# Side-chain swaps in a minibinder against a Caulobacteraceae nuclease

The starting design was an 87-residue minibinder that laid its first two helices against a nuclease from Caulobacteraceae.

Target sequence, possibly a single domain: MVGALALMSFAGAAHAQSVCQGSAPSVGVEIHGPVLQVLDSERLCVALGATPDQWVEVRLAPEPLQKTSAYPANRGSLMAVAFAQNITCKIVGAEGGLPVATCKVDDQSVRALTRQPAAYTAGQAWR

Starting binder: NSREIQFELIRRLIREGNADRLEDFIERFIEILIRKRPGKKKELEELLREFKEEIRELRRNRNDPRKQRRSKRRLRRLLERLQEVVA

A model of the two together, with the target as the first chain:
Amino acid sequence: MVGALALMSFAGAAHAQSVCQGSAPSVGVEIHGPVLQVLDSERLCVALGATPDQWVEVRLAPEPLQKTSAYPANRGSLMAVAFAQNITCKIVGAEGGLPVATCKVDDQSVRALTRQPAAYTAGQAWR
Amino acid sequence: NSREIQFELIRRLIREGNADRLEDFIERFIEILIRKRPGKKKELEELLREFKEEIRELRRNRNDPRKQRRSKRRLRRLLERLQEVVA
């Protein structure tokens, strides 16, 4: 019977369970820090400090204009662009209990970078 | 300082013994450092190789607390060397 409870916990891990425990910042706030985790093609965990209560999960805002290539953006693409790198995100809204943000790495839009061929190619290394 | 946070995250992953997250993070972090410091490429590649060897030992010995502590101590020394290379 103990195994059934463990299986429920692993089910959460199979859906890229977030390590973030930080509170959602207010709209208009800008956060900065390394990306500790990429959960899927749109969600990432940004470490504002060294402890889990300083780690904030954000969902990437949709791009309002089509300015990027047609290459698909997946979790691997987002890993290639943002994982372990310092990211800056401006909170622009909230969706499903998560802050929604526009993010940049080295002053370049994360959304735009994830749709480039280089990000797609590099992203194939991540699973 | 965001680099200090990156080092603190690595230190935490070592302490937790989370070999998979540690390997993913350190591999990407060192790749980023090589791009920013191409003059340090050989030193950083050697450190990455040493990190990966000790992480493999951490995985192999996950049920042996003494060997876990030994591997974690060696990983902490590797992290100190990494901080010196990029200082």
């Amino acid at each position: 019977m103990v195994g059934a409870l463990a299986l429920m916990s692993f089910a959460g891990a199979a859906h890229a369970q977030s390590v973030c425990q930080g509170s959602a910042p207010s709209v208009g706030v800008e956060i900065h820090g390394p990306v500790l985790q990429v959960l899927d093609s749109e969600r990432l965990c940004v470490a504002l400090g060294a402890t889990p209560d300083q780690w904030v999960e954000v969902r990437l805002a949709p791009e309002p204009l089509q300015k990027t290539s047609a290459y698909p953006a997946n979790r691997g693409s987002l890993m290639a662009v943002a994982f372990a790198q310092n990211i800056t995100c401006k909170i622009v809204g909230a969706e499903g209990g998560l802050p929604v943000a526009t993010c940049k790495v080295d002053d370049q839009s994360v959304r735009a970078l994830t749709r480039q061929p280089a990000a797609y190619t590099a992203g194939q290394a991540w699973r | 300082n965001s680099r200090e946070i990156q080092f603190e995250l690595i230190r935490r992953l070592i302490r937790e013994g989370n070999a998979d997250r540690l390997e993913d993070f350190i591999e990407r972090f060192i790749e980023i450092l090589i791009r920013k410091r191409p003059g340090k490429k050989k030193e950083l590649e050697e450190l990455l190789r040493e990190f990966k060897e000790e992480i493999r030992e951490l995985r192999r010995n996950r049920n042996d607390p003494r060997k876990q502590r030994r591997s974690k101590r060696r990983l902490r020394r590797l992290l100190e060397r990494l901080q010196e290379v990029v200082a």

On binder helix 1, Ile5, Gln6 and Leu9 gathered around target Pro34, with Leu9 also reaching target Leu36 and Trp55. On helix 2, Asp24, Phe25 and Arg28 covered a patch formed by target Phe83, Ala84 and Trp126.

All structures and effects here were computed rather than measured, with each effect based on how a structure prediction rated the interface. Each variant was built on the best design so far and compared with it.

## Arg28→His

Binder Arg28, on helix 2, lay against target Phe83, Ala84 and Trp126 and hydrogen-bonded to the Ala80 backbone. Histidine there was predicted to be harmful. It kept Phe83 and Trp126, even bonding to the latter, but lost Ala80 and Ala84. The compact ring probably could not reach that stretch of backbone.

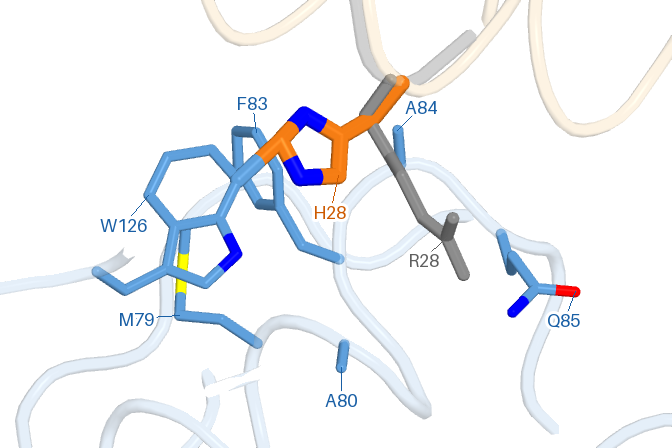
Arg28→His near target Ala80, Phe83 and Trp126, with the old side chain gray, the new one orange and target residues blue. Only one of the repeated predictions is pictured each time, with dashes for its possible hydrogen bonds; the discussion ignores those that don't recur across predictions.

## Glu8→Phe + Phe25→Trp

Glu8 on helix 1 touched target Ala50, while Phe25 on helix 2 sat among target Leu36, Phe83 and Ala84. Predicted affinity was much lower after the two swaps. Both positions kept their partners and Trp25 added target Val35, but binder Leu9 lost target Pro34 and Ala47. The added bulk may have disturbed helix 1, though neither swap was tested alone.

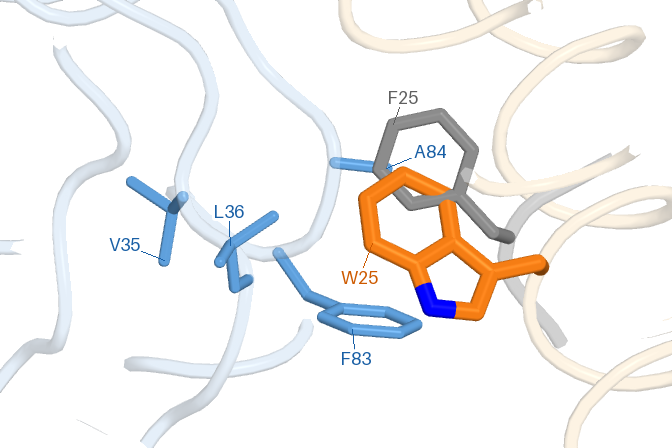
Phe25→Trp beside target Val35, Leu36, Phe83 and Ala84.

## Leu9→Ala + Phe25→Met

Binder Leu9 contacted target Pro34, Leu36, Ala47 and Trp55, sharing Leu36 with binder Phe25. Swapping both was predicted to be very harmful. Ala9 no longer reached Pro34 or Ala47, and Met25 lost target Ala84. Together they probably left the hydrophobic center underfilled.

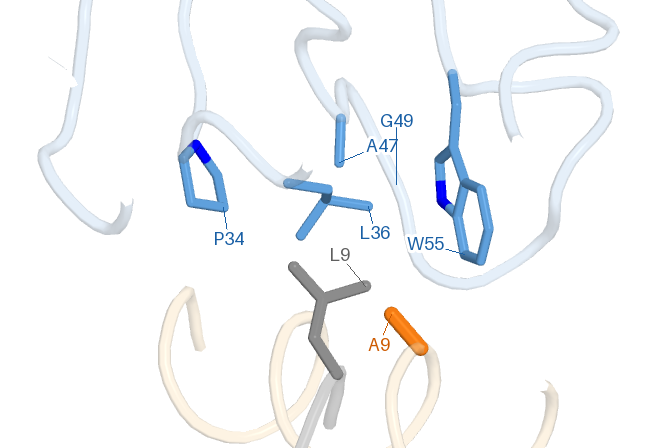
Leu9→Ala among target Pro34, Leu36, Ala47 and Trp55.

## Asn1→Ser

Asn1, at the binder's N-terminus, had no stable contact with the target. Serine was predicted to be harmless, but offered no gain and was not kept. It also found no partner. A salt bridge appeared elsewhere, between binder Lys36 and target Asp106, without evident benefit.

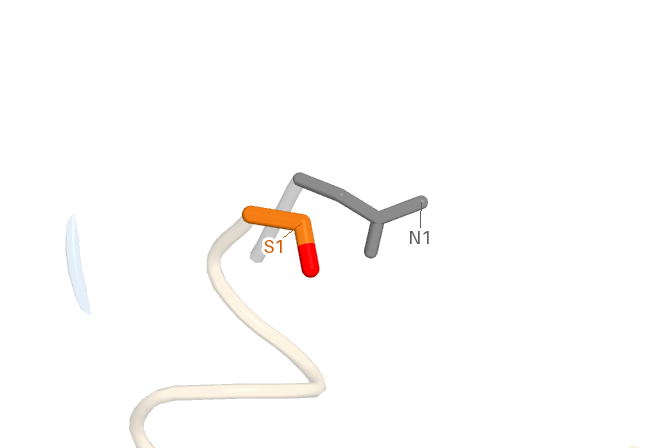
Asn1→Ser, with no target residue near enough to show.

## Gln6→Leu

Gln6 on helix 1 rested on target Pro34 and hydrogen-bonded to the Ala84 backbone. With leucine, predicted affinity was far lower. The binder shifted, and Leu6 touched target Pro34, Leu36, Ala84 and Trp126. A leucine side chain cannot hydrogen-bond, and the extra nonpolar contact apparently did not make up for that anchor.

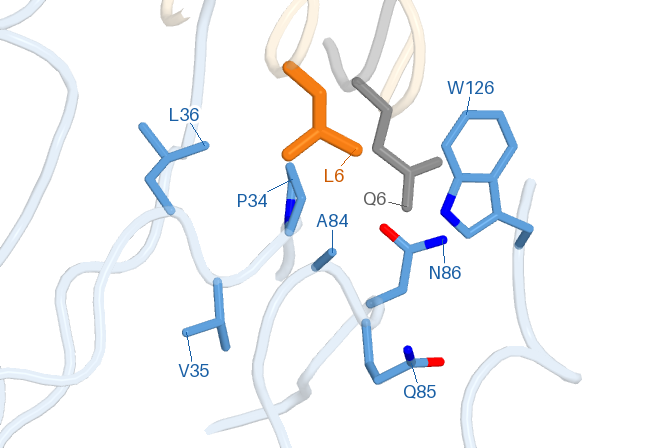
Gln6→Leu with target Pro34, Leu36, Ala84 and Trp126.

## Phe25→Leu + Arg28→Lys

Binder Phe25 and Arg28, a helical turn apart, both covered target Phe83 and Ala84. These swaps were predicted to be strongly harmful, and the binder could no longer be placed reliably. Keeping hydrophobicity and charge was not enough, which suggests that the ring, the arginine's bonding geometry or both mattered.

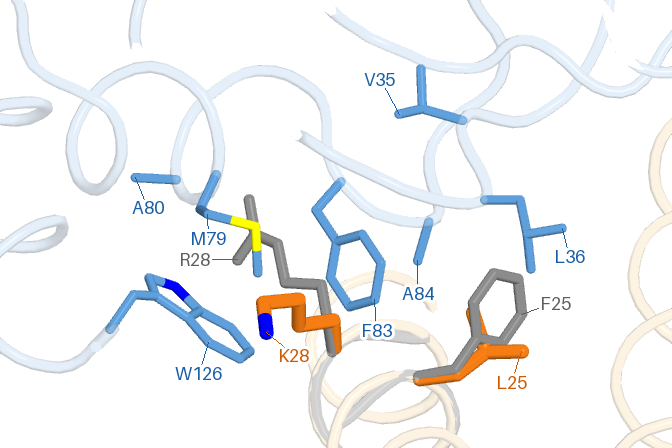
Phe25→Leu + Arg28→Lys overlaid on the earlier pose, near target Leu36, Phe83 and Ala84.

## Asp24→Tyr

Asp24 on helix 2 lay against target Phe83 and Trp126. Tyrosine gave much lower predicted affinity. It left both partners, touching target Gln37 and hydrogen-bonding to target Arg75 and the Val38 backbone. The large ring may not have fitted where aspartate had been.

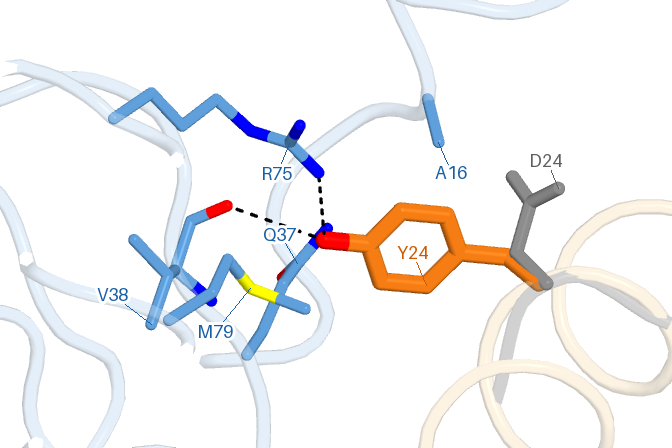
Asp24→Tyr near target Gln37, Val38 and Arg75, with the old binder overlaid on the new pose.

## Ser2→Ile

Ser2, at the start of helix 1, touched target Asn86. The swap to isoleucine was predicted to be harmful. Ile2 kept Asn86 and added target His32, while binder Leu9 lost target Pro34. A branched side chain here may have nudged the helix out of its preferred seating.

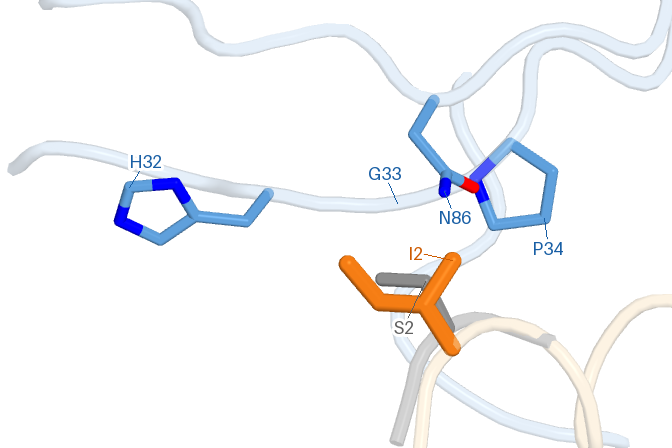
Ser2→Ile beside target His32, Pro34 and Asn86.

## Ser2→Leu + Arg28→Asp

Binder Ser2 met target Asn86, and binder Arg28 bonded to the target's Ala80 backbone. Predicted affinity was far lower for this pair. In a shifted pose, Leu2 touched target Pro34 and Ala84, and Asp28 formed a salt bridge with target Arg75. Binder positions 6 and 28 both lost their bonds to the target backbone, a plausible cost that cannot be assigned to either swap alone.

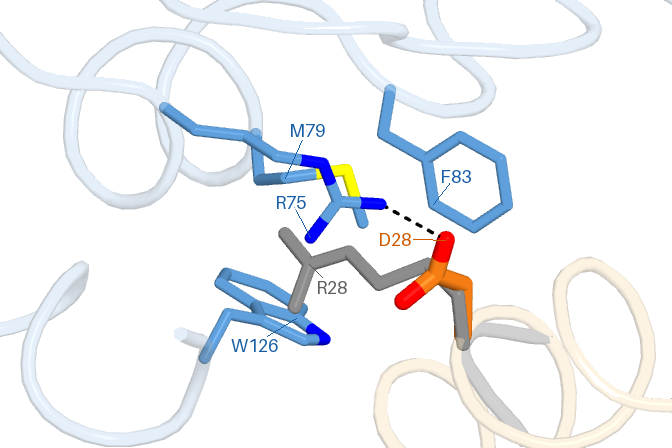
Arg28→Asp near target Arg75, Met79, Phe83 and Trp126, with the old binder overlaid on the new pose.

## Phe25→Val

The ring of binder Phe25 spanned target Leu36, Phe83 and Ala84. Valine alone was predicted to be very harmful, leaving no dependable binding geometry. It is short and a poorer helix former, so it probably could not bridge those residues.

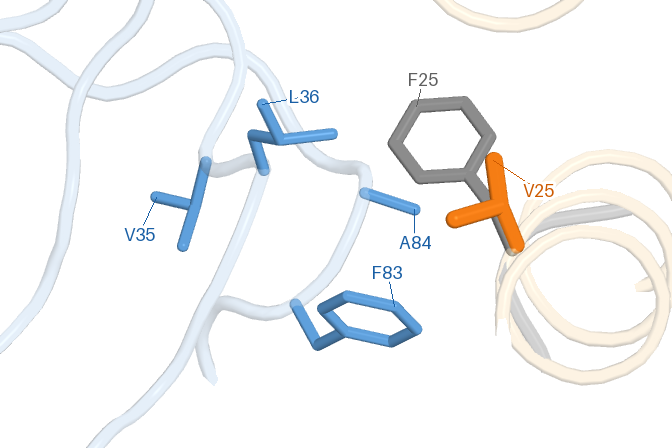
Phe25→Val overlaid on the earlier pose, beside target Leu36, Phe83 and Ala84.

## Asp24→Phe

Binder Asp24 bordered the rings of target Phe83 and Trp126. With phenylalanine in its place, predicted affinity was much lower. Phe24 retained only Trp126. Both aromatics tried here lost Phe83, suggesting that this spot suited a small or negatively charged side chain.

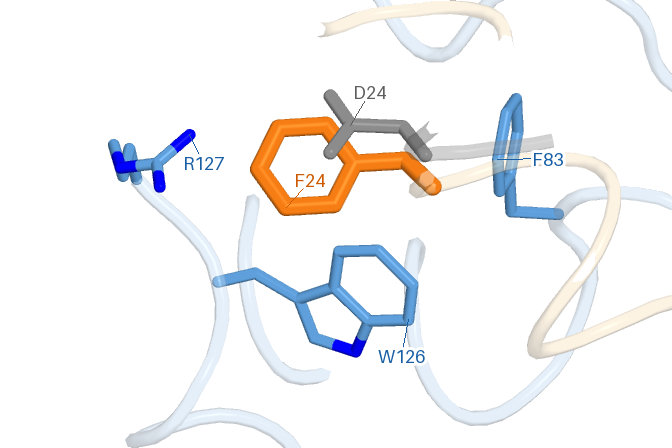
Asp24→Phe with target Phe83, Trp126 and Arg127.

## Ile32→Arg

Ile32, further along helix 2, covered target Ala84 and Gln85. Arginine was predicted to be harmful. It kept Gln85 and formed a salt bridge with target Asp106, but gave up Ala84. An ion pair competing with water may have been worth less than that nonpolar contact.

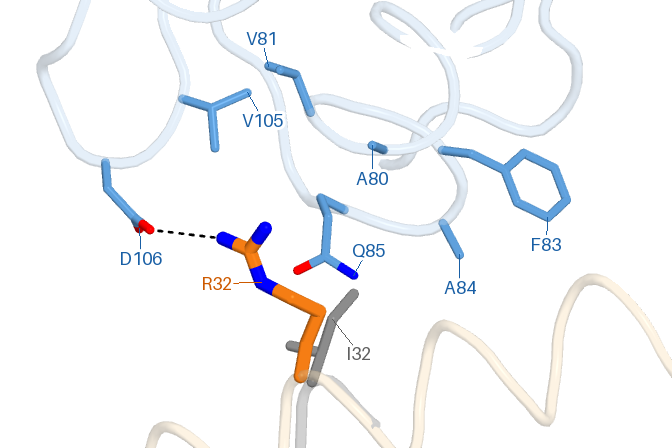
Ile32→Arg near target Ala84, Gln85 and Asp106.

## Glu8→Lys + Arg76→Glu

Binder Glu8 touched target Ala50, whereas Arg76 on helix 4 had no lasting target contact. The two charge reversals were predicted to be helpful, and this became the best design so far, with both carried forward. Lys8 still touched Ala50 and Glu76 gained no partner, so the contacts did not explain the improvement or show which swap supplied it.

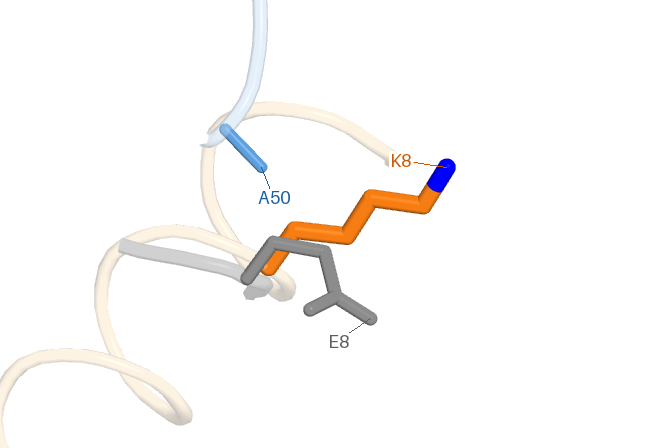
Glu8→Lys beside target Ala50.

## Gln6→Met

Binder Gln6 still touched target Pro34 and bonded to the Ala84 backbone. Methionine made predicted affinity far lower, and the binder's placement became uncertain. It is about as long as glutamine but lacks the amide, so, like leucine, it pointed to the hydrogen bond as the important feature.

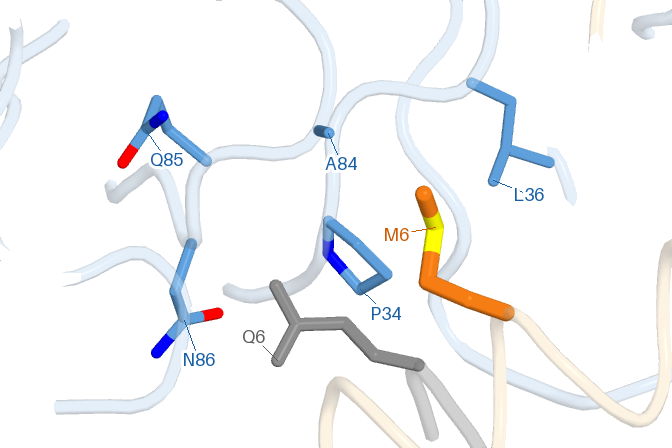
Gln6→Met with target Pro34, Ala84 and Asn86.

## Phe25→Arg + Arg28→Gln

Binder Phe25 sat between target Leu36 and Phe83, while binder Arg28 reached past Phe83 to target Ala80. The combination was predicted to be severely harmful. No trustworthy pose emerged, although burying a charge at position 25 would be a likely source of trouble.

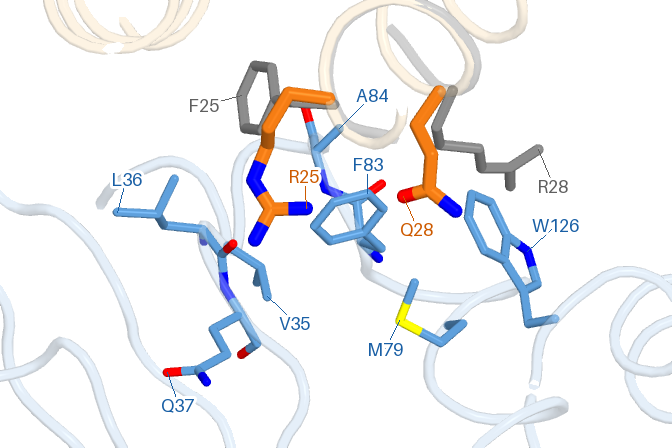
Phe25→Arg + Arg28→Gln overlaid on the earlier pose, near target Leu36, Phe83 and Trp126.

## Arg28→Gln

This variant changed only binder Arg28, the partner of target Ala80, Phe83, Ala84 and Trp126. Predicted affinity was essentially unchanged, and arginine stayed. Gln28 preserved all those contacts and bonded to the backbone of both target Met79 and Ala80. The position therefore seemed to need a suitably placed hydrogen-bond donor more than a charge, which also implicated Phe25→Arg in the previous variant's loss.

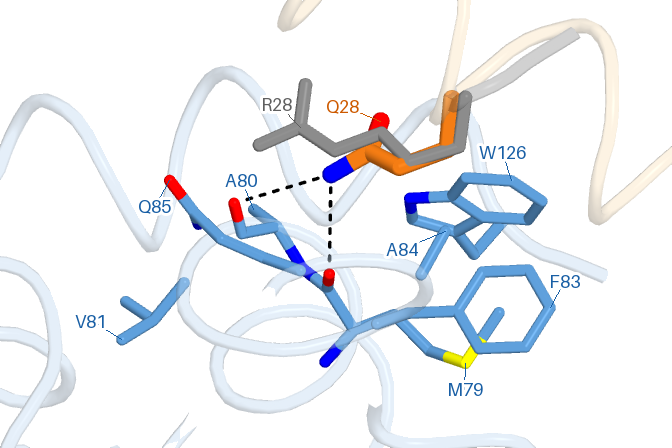
Arg28→Gln with target Met79, Ala80, Phe83 and Trp126.

## Lys36→Pro

In the best design so far, Lys36 on helix 2 formed a salt bridge with target Asp106. Proline was predicted to be harmless, though it was not adopted. Pro36 made no persistent target contact, so the bridge appeared dispensable. Proline often disrupts helices, but any distortion here apparently spared the main interface.

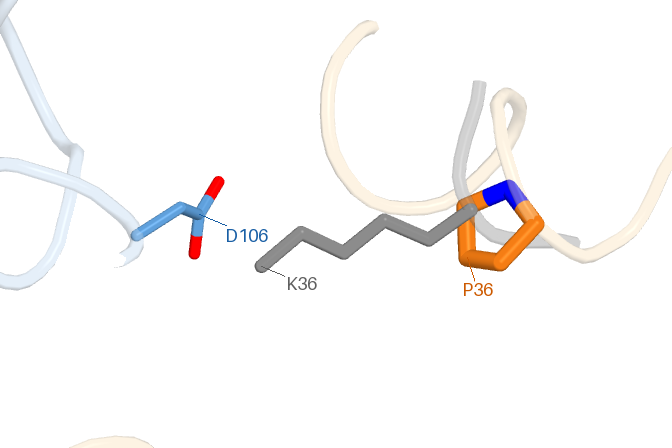
Lys36→Pro beside target Asp106.

## Phe29→Gln

Phe29 on helix 2 only grazed target Ala84. Predicted affinity was lower with glutamine, even though Gln29 lay against Ala84 and bonded to its backbone. The target contacts did not account for the loss. Perhaps the phenyl ring had helped brace the binder's own helices.

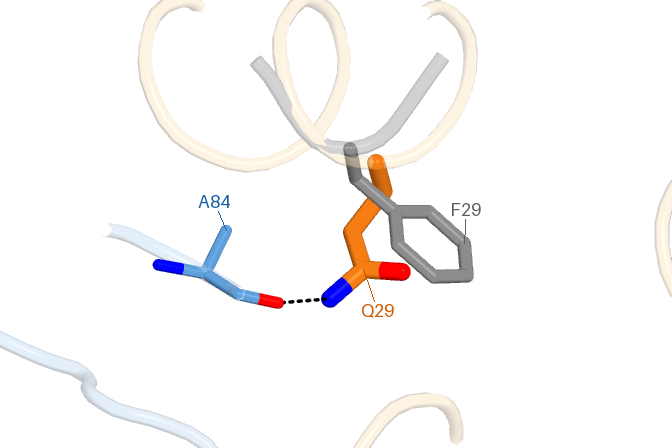
Phe29→Gln next to target Ala84.

## Leu9→Tyr

Leu9 on helix 1 sat among target Pro34, Leu36, Ala47 and Trp55. Tyrosine was predicted to be helpful and was kept. Tyr9 touched only Leu36 and Trp55, and binder Arg12 lost Trp55, but binder Arg21 now met target Val19 and bonded to the target's Gln17 backbone. The ring may have suited the surface beside Trp55, or seated the binder so that Arg21 could engage.

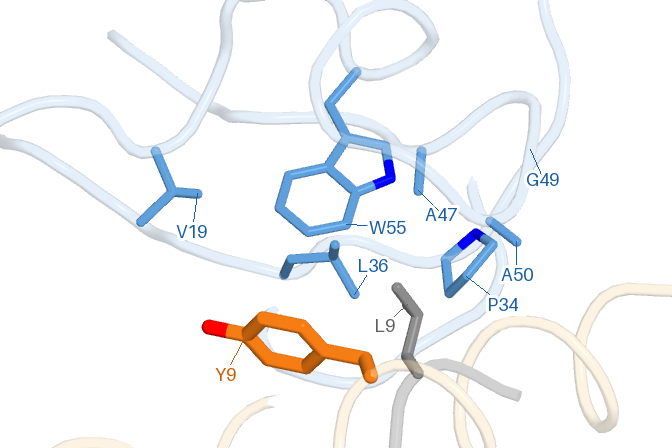
Leu9→Tyr among target Val19, Pro34, Leu36 and Trp55.

## The final design

The best design overall carried Glu8→Lys + Leu9→Tyr + Arg76→Glu. Its predicted affinity was much higher than that of the start, and its interface was modelled with confidence.

Final binder: NSREIQFKYIRRLIREGNADRLEDFIERFIEILIRKRPGKKKELEELLREFKEEIRELRRNRNDPRKQRRSKRRLERLLERLQEVVA

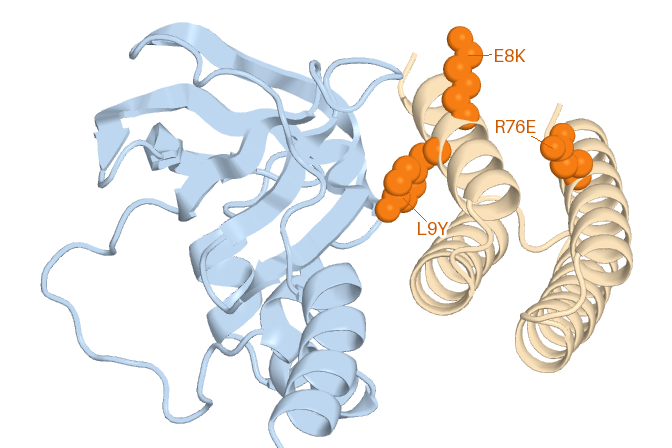
The final complex, with the target pale blue, the binder pale orange and the changed side chains as orange spheres.

## What this target wants from a binder

The predictions favored an aromatic center over target Leu36: phenylalanine at binder position 25, facing target Phe83 and Ala84, and tyrosine at position 9, facing target Trp55. Beside it they favored hydrogen bonds to the target backbone, from glutamine at position 6 to Ala84 and from arginine or glutamine at position 28 to Ala80. Around the edge, the binder's small Ser2 and Asp24 and nonpolar Phe29 and Ile32 fared better than their replacements. Binder Lys8 and Glu76 were supported only as a pair.

The predictions argued against hydrophobic substitutes for binder Gln6, aromatics at position 24, bulk at position 2 and histidine at position 28. Every variant that replaced binder Phe25 had far lower predicted affinity, although only valine was tested alone. Salt bridges to target Asp106 brought no evident predicted benefit, and new peripheral contacts did not compensate when a central bond to the target backbone was lost.